User: The target is a MarR-family DNA-binding transcriptional regulator from Actinomycetes: MKAPAPTRTAPAQGWCALSLLHGRIEARIERALQTAYDLSVREFSLLDVLSKQHDGEGGHLQMKQVADAVVLSQSATTRLVTRLEERGLLSRYLCPTDRRGIYTNVSDAGLELLETARPVHDAALSEALDEAGREPHLSPLVEAVRALGAG

The starting design is a 90-residue minibinder: SNEEIEKIEFDFMEKQAEVIEEFAETGDFEKAKKELEEIGIDFVEKLFEALGIKDEKKLEFVKDEVISSLNNLLQIFKALMKAIKKKKNQ

Backbone model:
């Protein structure tokens, strides 16, 4: 996708640059995770979110809450959950207090895969940011993104 | 045709830019999210029609992918705008 001519405001120009950077980051992570673990970047995010669903006050997450947390549609989330269940990385359970709710947990195999894959995911992200940071038109954006992550 | 695809892509980016400019002024995240989703759906439908692709399962899959990507981008953009505003107030 080609960027439009630069007659736009700074927010619109920033959005276009962010779109480009985001695509590069996702592609690099996708390649790394698929090659090493046959795992998509979205499947990794889903495992990560579900592994933490009992942390803090959250309790059991319903499918809508999972979709919101991973920034996916509910249909996309359902398809990913199904694929991960078929791989044995997720398991189902019924909430004792909500008989309408079937909930999903990360299995022991899923937790092991997640923790093994995390360094690969993080390295791919860091490498993508390093590469983009050497390009003058993306360098300021990369700096801003890194600052967000550093807190 | 290549001209048709380029026009669809240009229109897609133009509409995104308009939503983002309004979001930057108003801060209305939920409105921006909804409008970007609608724009993404329209883009994919026009793209598939122009390419002659009639696979409805693939159409829905690509719609979900584009919507998810736009939502993720909007979250990041919102965070960047907030960080910039915080820096100015220091």
């Amino acid at each position: 996708m080609k960027a439009p001519a630069p007659t736009r405001t700074a927010p619109a120009q920033g959005w276009c640059a962010l779109s480009l950077l985001h695509g590069r980051i996702e592609a690099r992570i996708e390649r790394a995770l698929q090659t090493a673990y046959d795992l998509s970047v979205r499947e990794f995010s889903l495992l990560d979110v579900l592994s933490k669903q009992h942390d803090g006050e959250g309790g059991h997450l319903q499918m809508k809450q999972v979709a919101d947390a991973v920034v996916l549609s509910q249909s996309a989330t359902t398809r990913l959950v199904t694929r991960l269940e078929e791989r044995g990385l997720l398991s189902r359970y019924l909430c004792p207090t909500d008989r309408r709710g079937i909930y999903t947990n990360v299995s022991d195999a899923g937790l092991e895969l997640l923790e093994t894959a995390r360094p690969v995911h993080d390295a791919a992200l860091s490498e993508a940011l390093d590469e983009a940071g050497r390009e003058p038109h993306l360098s300021p954006l990369v700096e801003a993104v890194r600052a967000l992550g550093a807190g | 045709s290549n001209e048709e695809i380029e026009k669809i892509e240009f229109d897609f980016m133009e509409k995104q830019a308009e939503v983002i400019e309004e979001f930057a002024e108003t801060g209305d995240f939920e409105k921006a999210k909804k409008e970007l989703e609608e724009i993404g759906i329209d883009f994919v439908e026009k793209l598939f029609e122009a390419l002659g692709i009639k696979d409805e399962k693939k159409l829905e899959f690509v719609k979900d992918e584009v919507i998810s990507s736009l939502n993720n981008l909007l979250q990041i953009f919102k965070a960047l705008m907030k960080a910039i505003k915080k820096k100015k107030n220091q």

How does it sit on the target?

Model: Mainly through its first and third helices. The binder's Ile20, Leu36, Leu73, Leu74 and Phe77 gather around the target's Trp15, and its Leu80 lies against the target's Leu18, Ala144, Val145 and Leu148. At the polar end, the binder's Asp64 and Glu65 form salt bridges with the target's Arg79 and Arg42, respectively. All structures and binding effects here are computed predictions, not experimental measurements.

User: Suppose someone swaps N71K into the binder. Is that a predicted upgrade?

Model: No, more of a wash in the predictions. On helix 3, the binder's Asn71 only grazes the target's Val71. Lysine's longer chain rests against it, with no apparent benefit, so the start remains the working design.

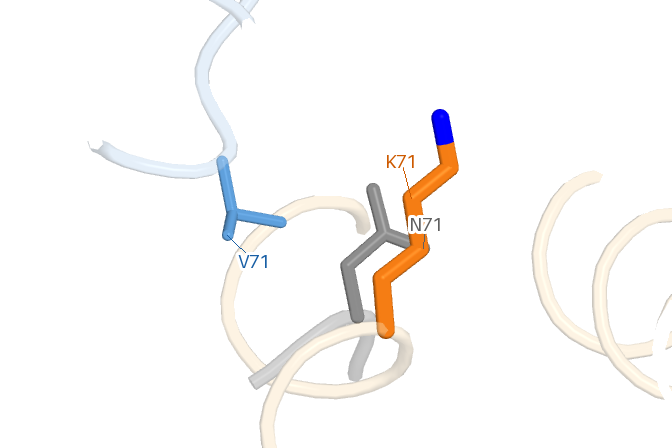
N71K beside the target's Val71, with the old side chain gray, the new one orange and target residues blue. Dashes in these pictures mark polar contacts in a single prediction; the text goes by what most predictions agree on, which may be fewer bonds.

User: True or false: E14I+Q75W strengthens predicted binding.

Model: False; it is predicted to be essentially unchanged. The binder's Glu14, on helix 1, has no lasting target contact, and isoleucine only brushes the target's Pro6 and Arg8. On helix 3, Trp75 leans on the target's Val71 as Gln75 does, so the added bulk finds no new partner. Neither mutation is kept.

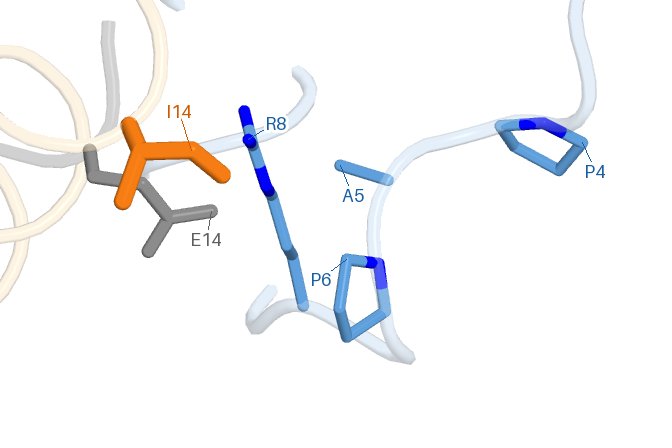
E14I with the target's Pro4, Ala5, Pro6 and Arg8.

User: Is the S68A+N72E variant expected to bind more weakly than the working design, or more strongly?

Model: More strongly, the predictions suggest. Both mutations are on helix 3. Glu72 keeps Asn72's hydrogen bond and packing with the target's His22 and adds a salt bridge to its Arg42. Ala68 retains Ser68's contact with the target's Leu72 and also meets Arg42. The binder's Ser69 gains hydrogen bonds to the target's Glu26 and Arg42, while its Asp64 loses one to Ser75 and its Leu80 leaves Val145.

The new charge pairing plausibly outweighs Glu72's closeness to the negative Glu26, but neither mutation can be credited alone. This becomes the working design.

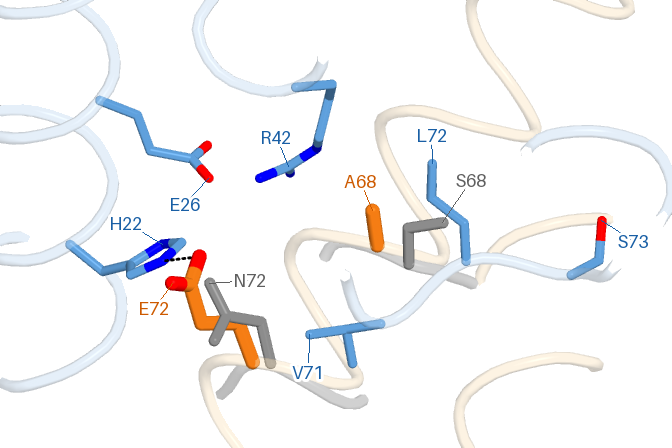
S68A+N72E with the target's His22, Glu26, Arg42, Val71, Leu72 and Ser73.

User: If the binder carries I20L, does predicted binding get stronger?

Model: No, it is predicted to weaken sharply. Ile20, on helix 1, fits against the target's Pro11 and Trp15. Leucine keeps only Trp15, and the binder's Leu74 loses its own contact with that ring. Leucine is the same size but branches farther from the backbone, so shape seems to matter here. Ile20 stays.

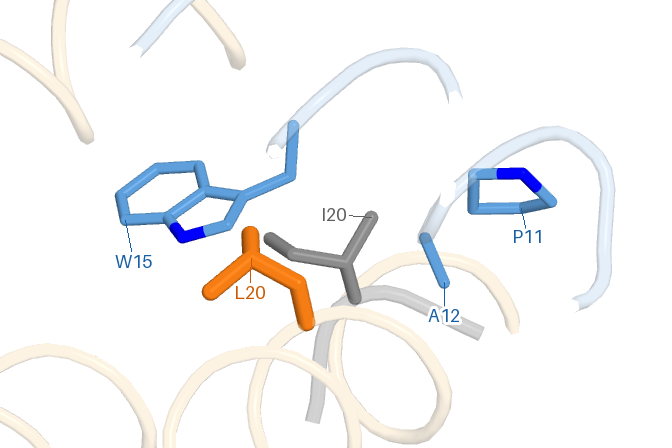
I20L with the target's Pro11, Ala12 and Trp15.

User: With E14L, is modelled binding tightened or loosened?

Model: Seemingly neither, as modelled. In the current working design, the binder's Glu14 forms a salt bridge with the target's Arg8. Leucine trades that for nonpolar contact with the target's Pro6, apparently an even exchange, and is not adopted.

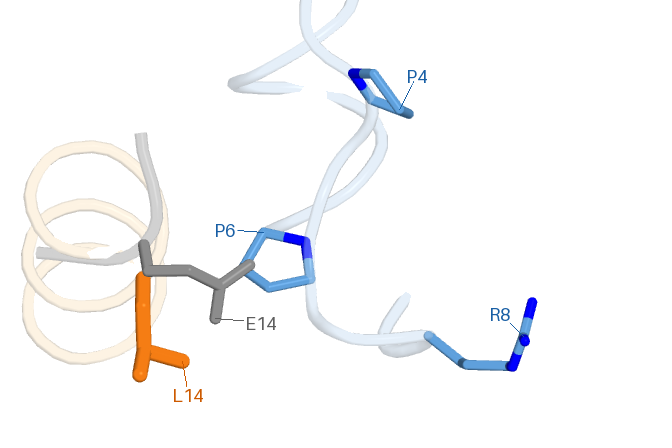
E14L with the target's Pro4, Pro6 and Arg8.

User: Does A17L+Q75I disrupt the predicted association?

Model: No, association is predicted to be about the same. On helix 1, Ala17 just skims the target's Arg8 and Ala12, whereas leucine presses on both and reaches Trp15 and Cys16. Ile75 sits closer against the target's Val71 than Gln75 does. However, the binder's Met13 loses Cys16, so some contact may simply be changing hands. The working design stands.

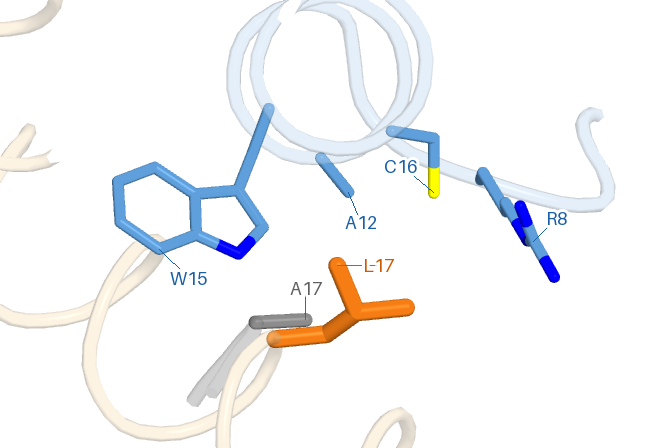
A17L with the target's Arg8, Ala12, Trp15 and Cys16.

User: Suppose the binder takes N71L+Q75L. Is that an upgrade in the predictions?

Model: No, the predicted result is a draw. Both leucines lie against the target's Val71, which the binder's Asn71 already contacts and its Gln75 grazes. The binder's Glu65 also gains packing against the target's Arg42. More hydrophobic cover for this loop valine seems to offer little, and the pair is left out.

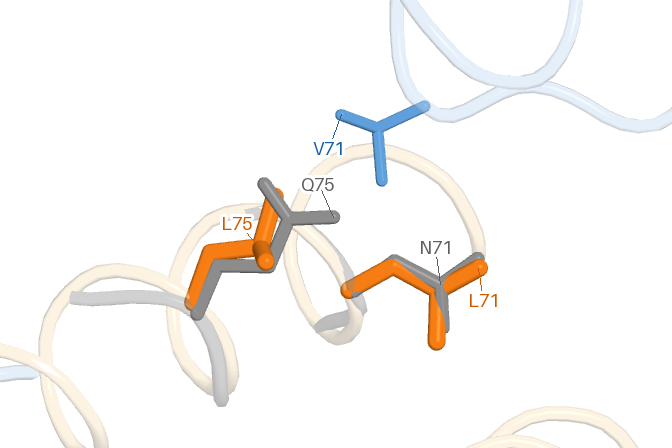
N71L+Q75L beside the target's Val71.

User: True or false: F77Y improves modelled binding.

Model: False; modelled binding hardly moves. Phe77, on helix 3, nestles against the target's Pro11, Trp15 and Leu18. Tyrosine keeps the latter pair and replaces the Pro11 packing with a hydrogen bond to its backbone. That bond may only repay the cost of taking a hydroxyl out of water. Phe77 remains.

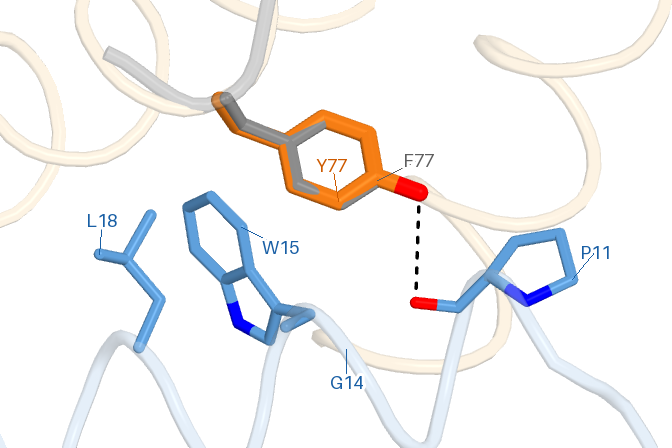
F77Y with the target's Pro11, Gly14, Trp15 and Leu18.

User: Is predicted binding weaker or stronger with S69A+L74V?

Model: Probably neither; the predictions are roughly equal. Lacking a hydroxyl, Ala69 gives up Ser69's hydrogen bonds to the target's Glu26 and Arg42 and only brushes His22 and Arg42. Val74 touches the target's Trp15 as Leu74 does, while the binder's Glu72 stops packing against His22. The serine's bonds look dispensable, at least in this pairing. Neither mutation goes forward.

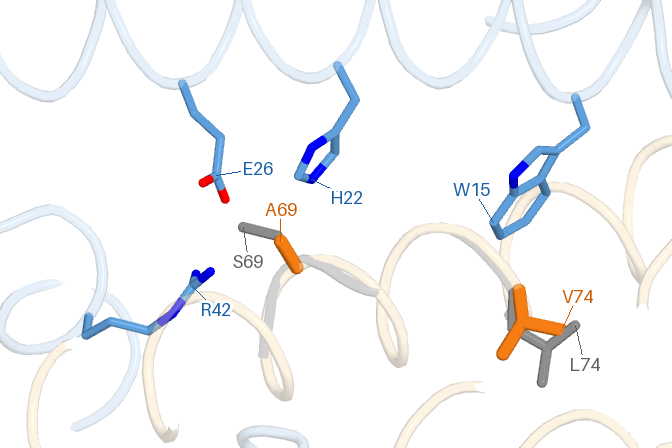
S69A+L74V with the target's Trp15, His22, Glu26 and Arg42.

User: If the binder carries E14M, is binding expected to strengthen?

Model: No, it is expected to stay about the same. Methionine lies along the target's Arg8 in place of Glu14's salt bridge, and the binder's Glu72 loses its packing with the target's His22. Position 14 appears tolerant, perhaps because it faces the target's presumably flexible N-terminal stretch. Glu14 stays.

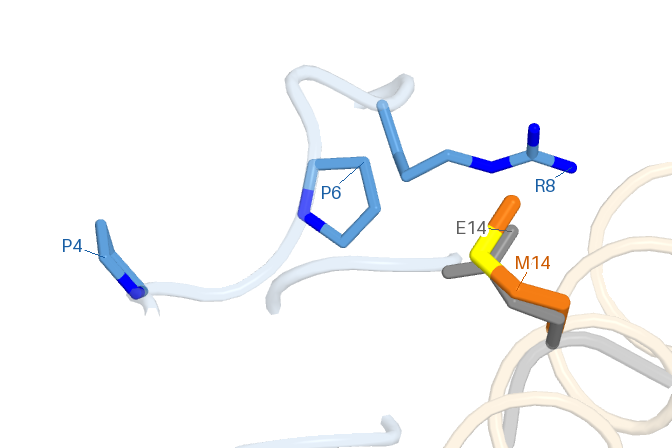
E14M with the target's Pro4, Pro6 and Arg8.

User: Does L36Y+L80F tighten or loosen predicted binding?

Model: It is predicted to loosen it greatly. Leu36, on helix 2, normally touches the target's Trp15, and Leu80, on helix 3, meets its Leu18, Ala144 and Leu148. With both aromatics in place, the binder has no reliably predicted position on the target, so the new contacts cannot be read. Crowding is plausible, but either mutation or both could be responsible. The leucines stay.

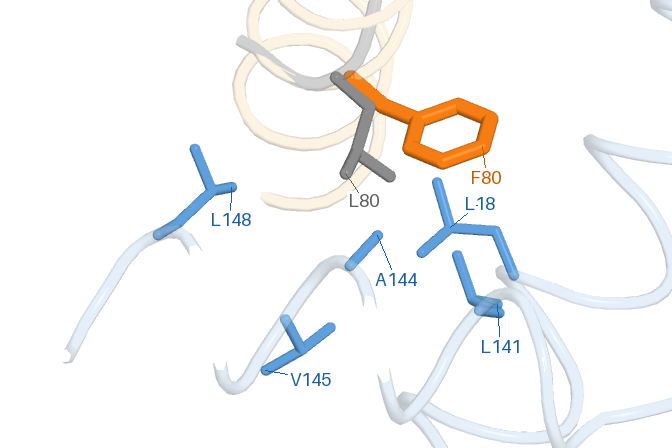
L80F with the target's Leu18, Leu141, Ala144, Val145 and Leu148.

User: Is E60R+D64L expected to disrupt association?

Model: Yes, the predicted association is weaker. On helix 3, Asp64 touches the target's Ala76 and forms a salt bridge with its Arg79. Leucine loses the bridge and merely skims Ser73 and Ala76. Glu60 grazes Arg79, whereas Arg60 finds no consistent partner. The binder's Ser69 also loses its hydrogen bonds to Glu26 and Arg42. Removing acids near a target arginine is a likely cause, though the mutations' effects cannot be separated. Both are dropped.

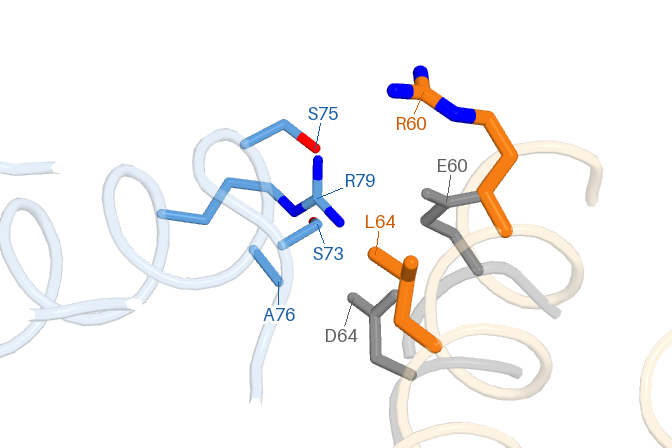
E60R+D64L with the target's Ser73, Ser75, Ala76 and Arg79.

User: Suppose I20V goes in. Would predicted binding get an upgrade?

Model: No, it is predicted to hold level. Valine preserves Ile20's contacts with the target's Pro11 and Trp15. Like isoleucine, and unlike leucine, it branches at the beta carbon, which suggests that branching near the backbone matters more here than size. The working design keeps Ile20.

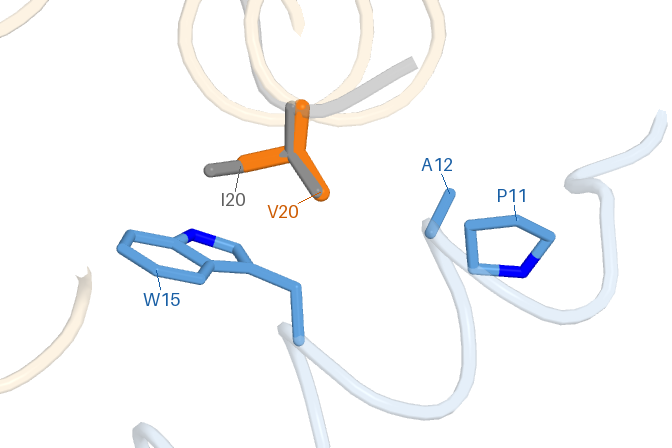
I20V with the target's Pro11, Ala12 and Trp15.

User: True or false: E60I makes computed binding stronger.

Model: False; computed binding is much the same. Isoleucine rests against the target's Arg79, which Glu60 scarcely reaches, and the binder's Asn71 gains a hydrogen bond to the backbone of the target's Val71. Position 60 apparently needs no acid while Asp64 is present. The mutation is not kept.

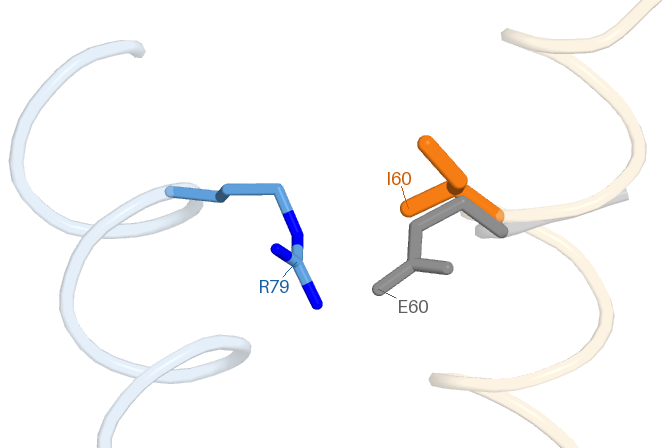
E60I beside the target's Arg79.

User: Is the L80W variant predicted to be weaker or stronger than the working design?

Model: Weaker, going by the prediction. Tryptophan abandons Leu80's contacts with the target's Leu18, Ala144 and Leu148 and lies against Gly14 and Leu141 instead. Its broad ring probably cannot fit where leucine does. That is consistent with the L36Y+L80F result, without clearing L36Y. Leu80 stays.

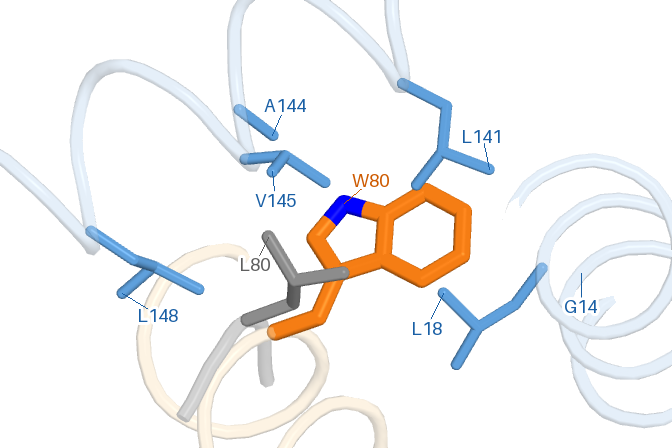
L80W with the target's Gly14, Leu18, Leu141, Ala144, Val145 and Leu148.

User: If the binder carries L73R, does modelled binding get stronger?

Model: Yes, it is predicted to strengthen. Leu73, on helix 3, contacts the target's Trp15, Leu18, Ser19 and His22. Arginine keeps them all and adds hydrogen bonds to Ser19 and His22. This patch is partly nonpolar and partly polar, which likely suits a long carbon chain with a hydrogen-bonding tip. Elsewhere, the binder's Leu80 regains the target's Val145, and its Ser69 loses the bond to Arg42. L73R joins the working design.

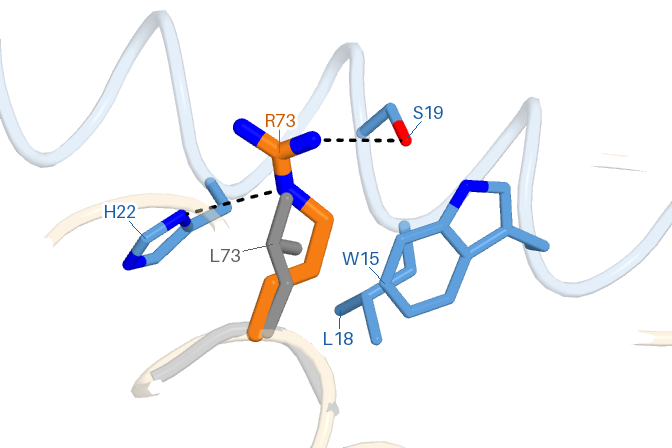
L73R with the target's Trp15, Leu18, Ser19 and His22.

User: With A68N, is predicted binding tighter or looser?

Model: Looser, by the look of the prediction. The binder's Ala68 sits against the target's Arg42, and asparagine touches both Arg42 and Leu72, so the contacts alone do not explain the decline. Possibly a larger polar group is partly buried without a hydrogen-bond partner. Ala68 stays.

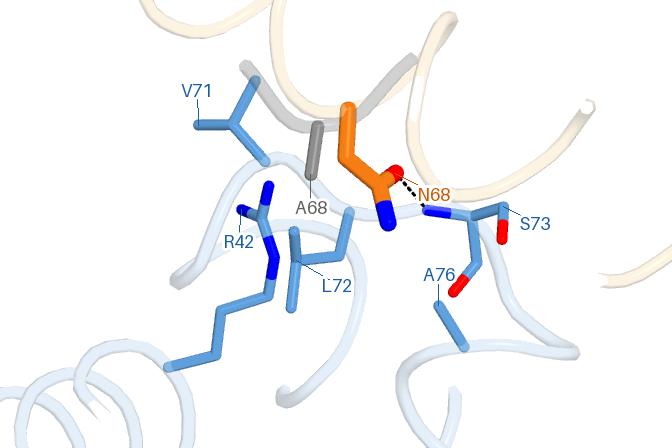
A68N with the target's Arg42, Val71, Leu72, Ser73 and Ala76.

User: Does L70Y+N71L disrupt the modelled association?

Model: No, modelled association is largely unaffected. On helix 3, Tyr70 only brushes the target's Trp15, as Leu70 does, and Leu71 contacts the target's Val71, as Asn71 does. The binder's Leu74 loses Trp15, with no evident cost. Neither mutation is carried forward.

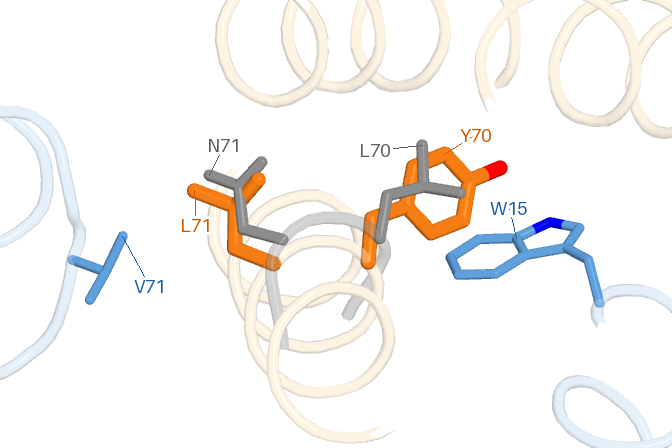
L70Y+N71L with the target's Trp15 and Val71.

User: Which design comes out best overall?

Model: The one carrying S68A+N72E+L73R. It is predicted to bind far better than the start, with a confidently modelled interface.

Its sequence is: SNEEIEKIEFDFMEKQAEVIEEFAETGDFEKAKKELEEIGIDFVEKLFEALGIKDEKKLEFVKDEVIASLNERLQIFKALMKAIKKKKNQ

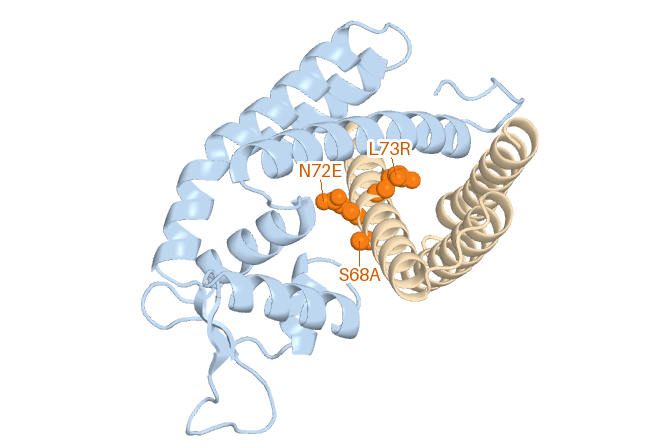
The whole final complex, with the target pale blue, the binder pale orange and the side chains at S68A, N72E and L73R as orange spheres.

User: So what does this target want from a binder?

Model: The predictions favor a well-fitted hydrophobic center around the target's Pro11, Trp15 and Leu18. That means beta-branched isoleucine or valine at binder position 20 and phenylalanine or tyrosine at 77, with Leu36 alongside and Leu80 against the target's C-terminal helix. Arginine at 73 is favored where this surface turns polar, at the target's Ser19 and His22.

Farther along, they favor acids facing the target's arginines: Asp64 at Arg79, and Glu72, introduced together with a small Ala68, at Arg42. The binder's Glu65 also pairs with Arg42, and its Gln16 and Glu21 hydrogen-bond to the target's Trp15 and Thr9, though these binder positions are never varied.

The predictions disfavor leucine at 20, tryptophan at 80, asparagine at 68, and the pairs L36Y+L80F and E60R+D64L. Added hydrophobic contact at binder positions 14, 17, 60, 71 and 75 brings no clear predicted gain in the variants tried, so matching shape and polarity appears to matter more than covering extra surface.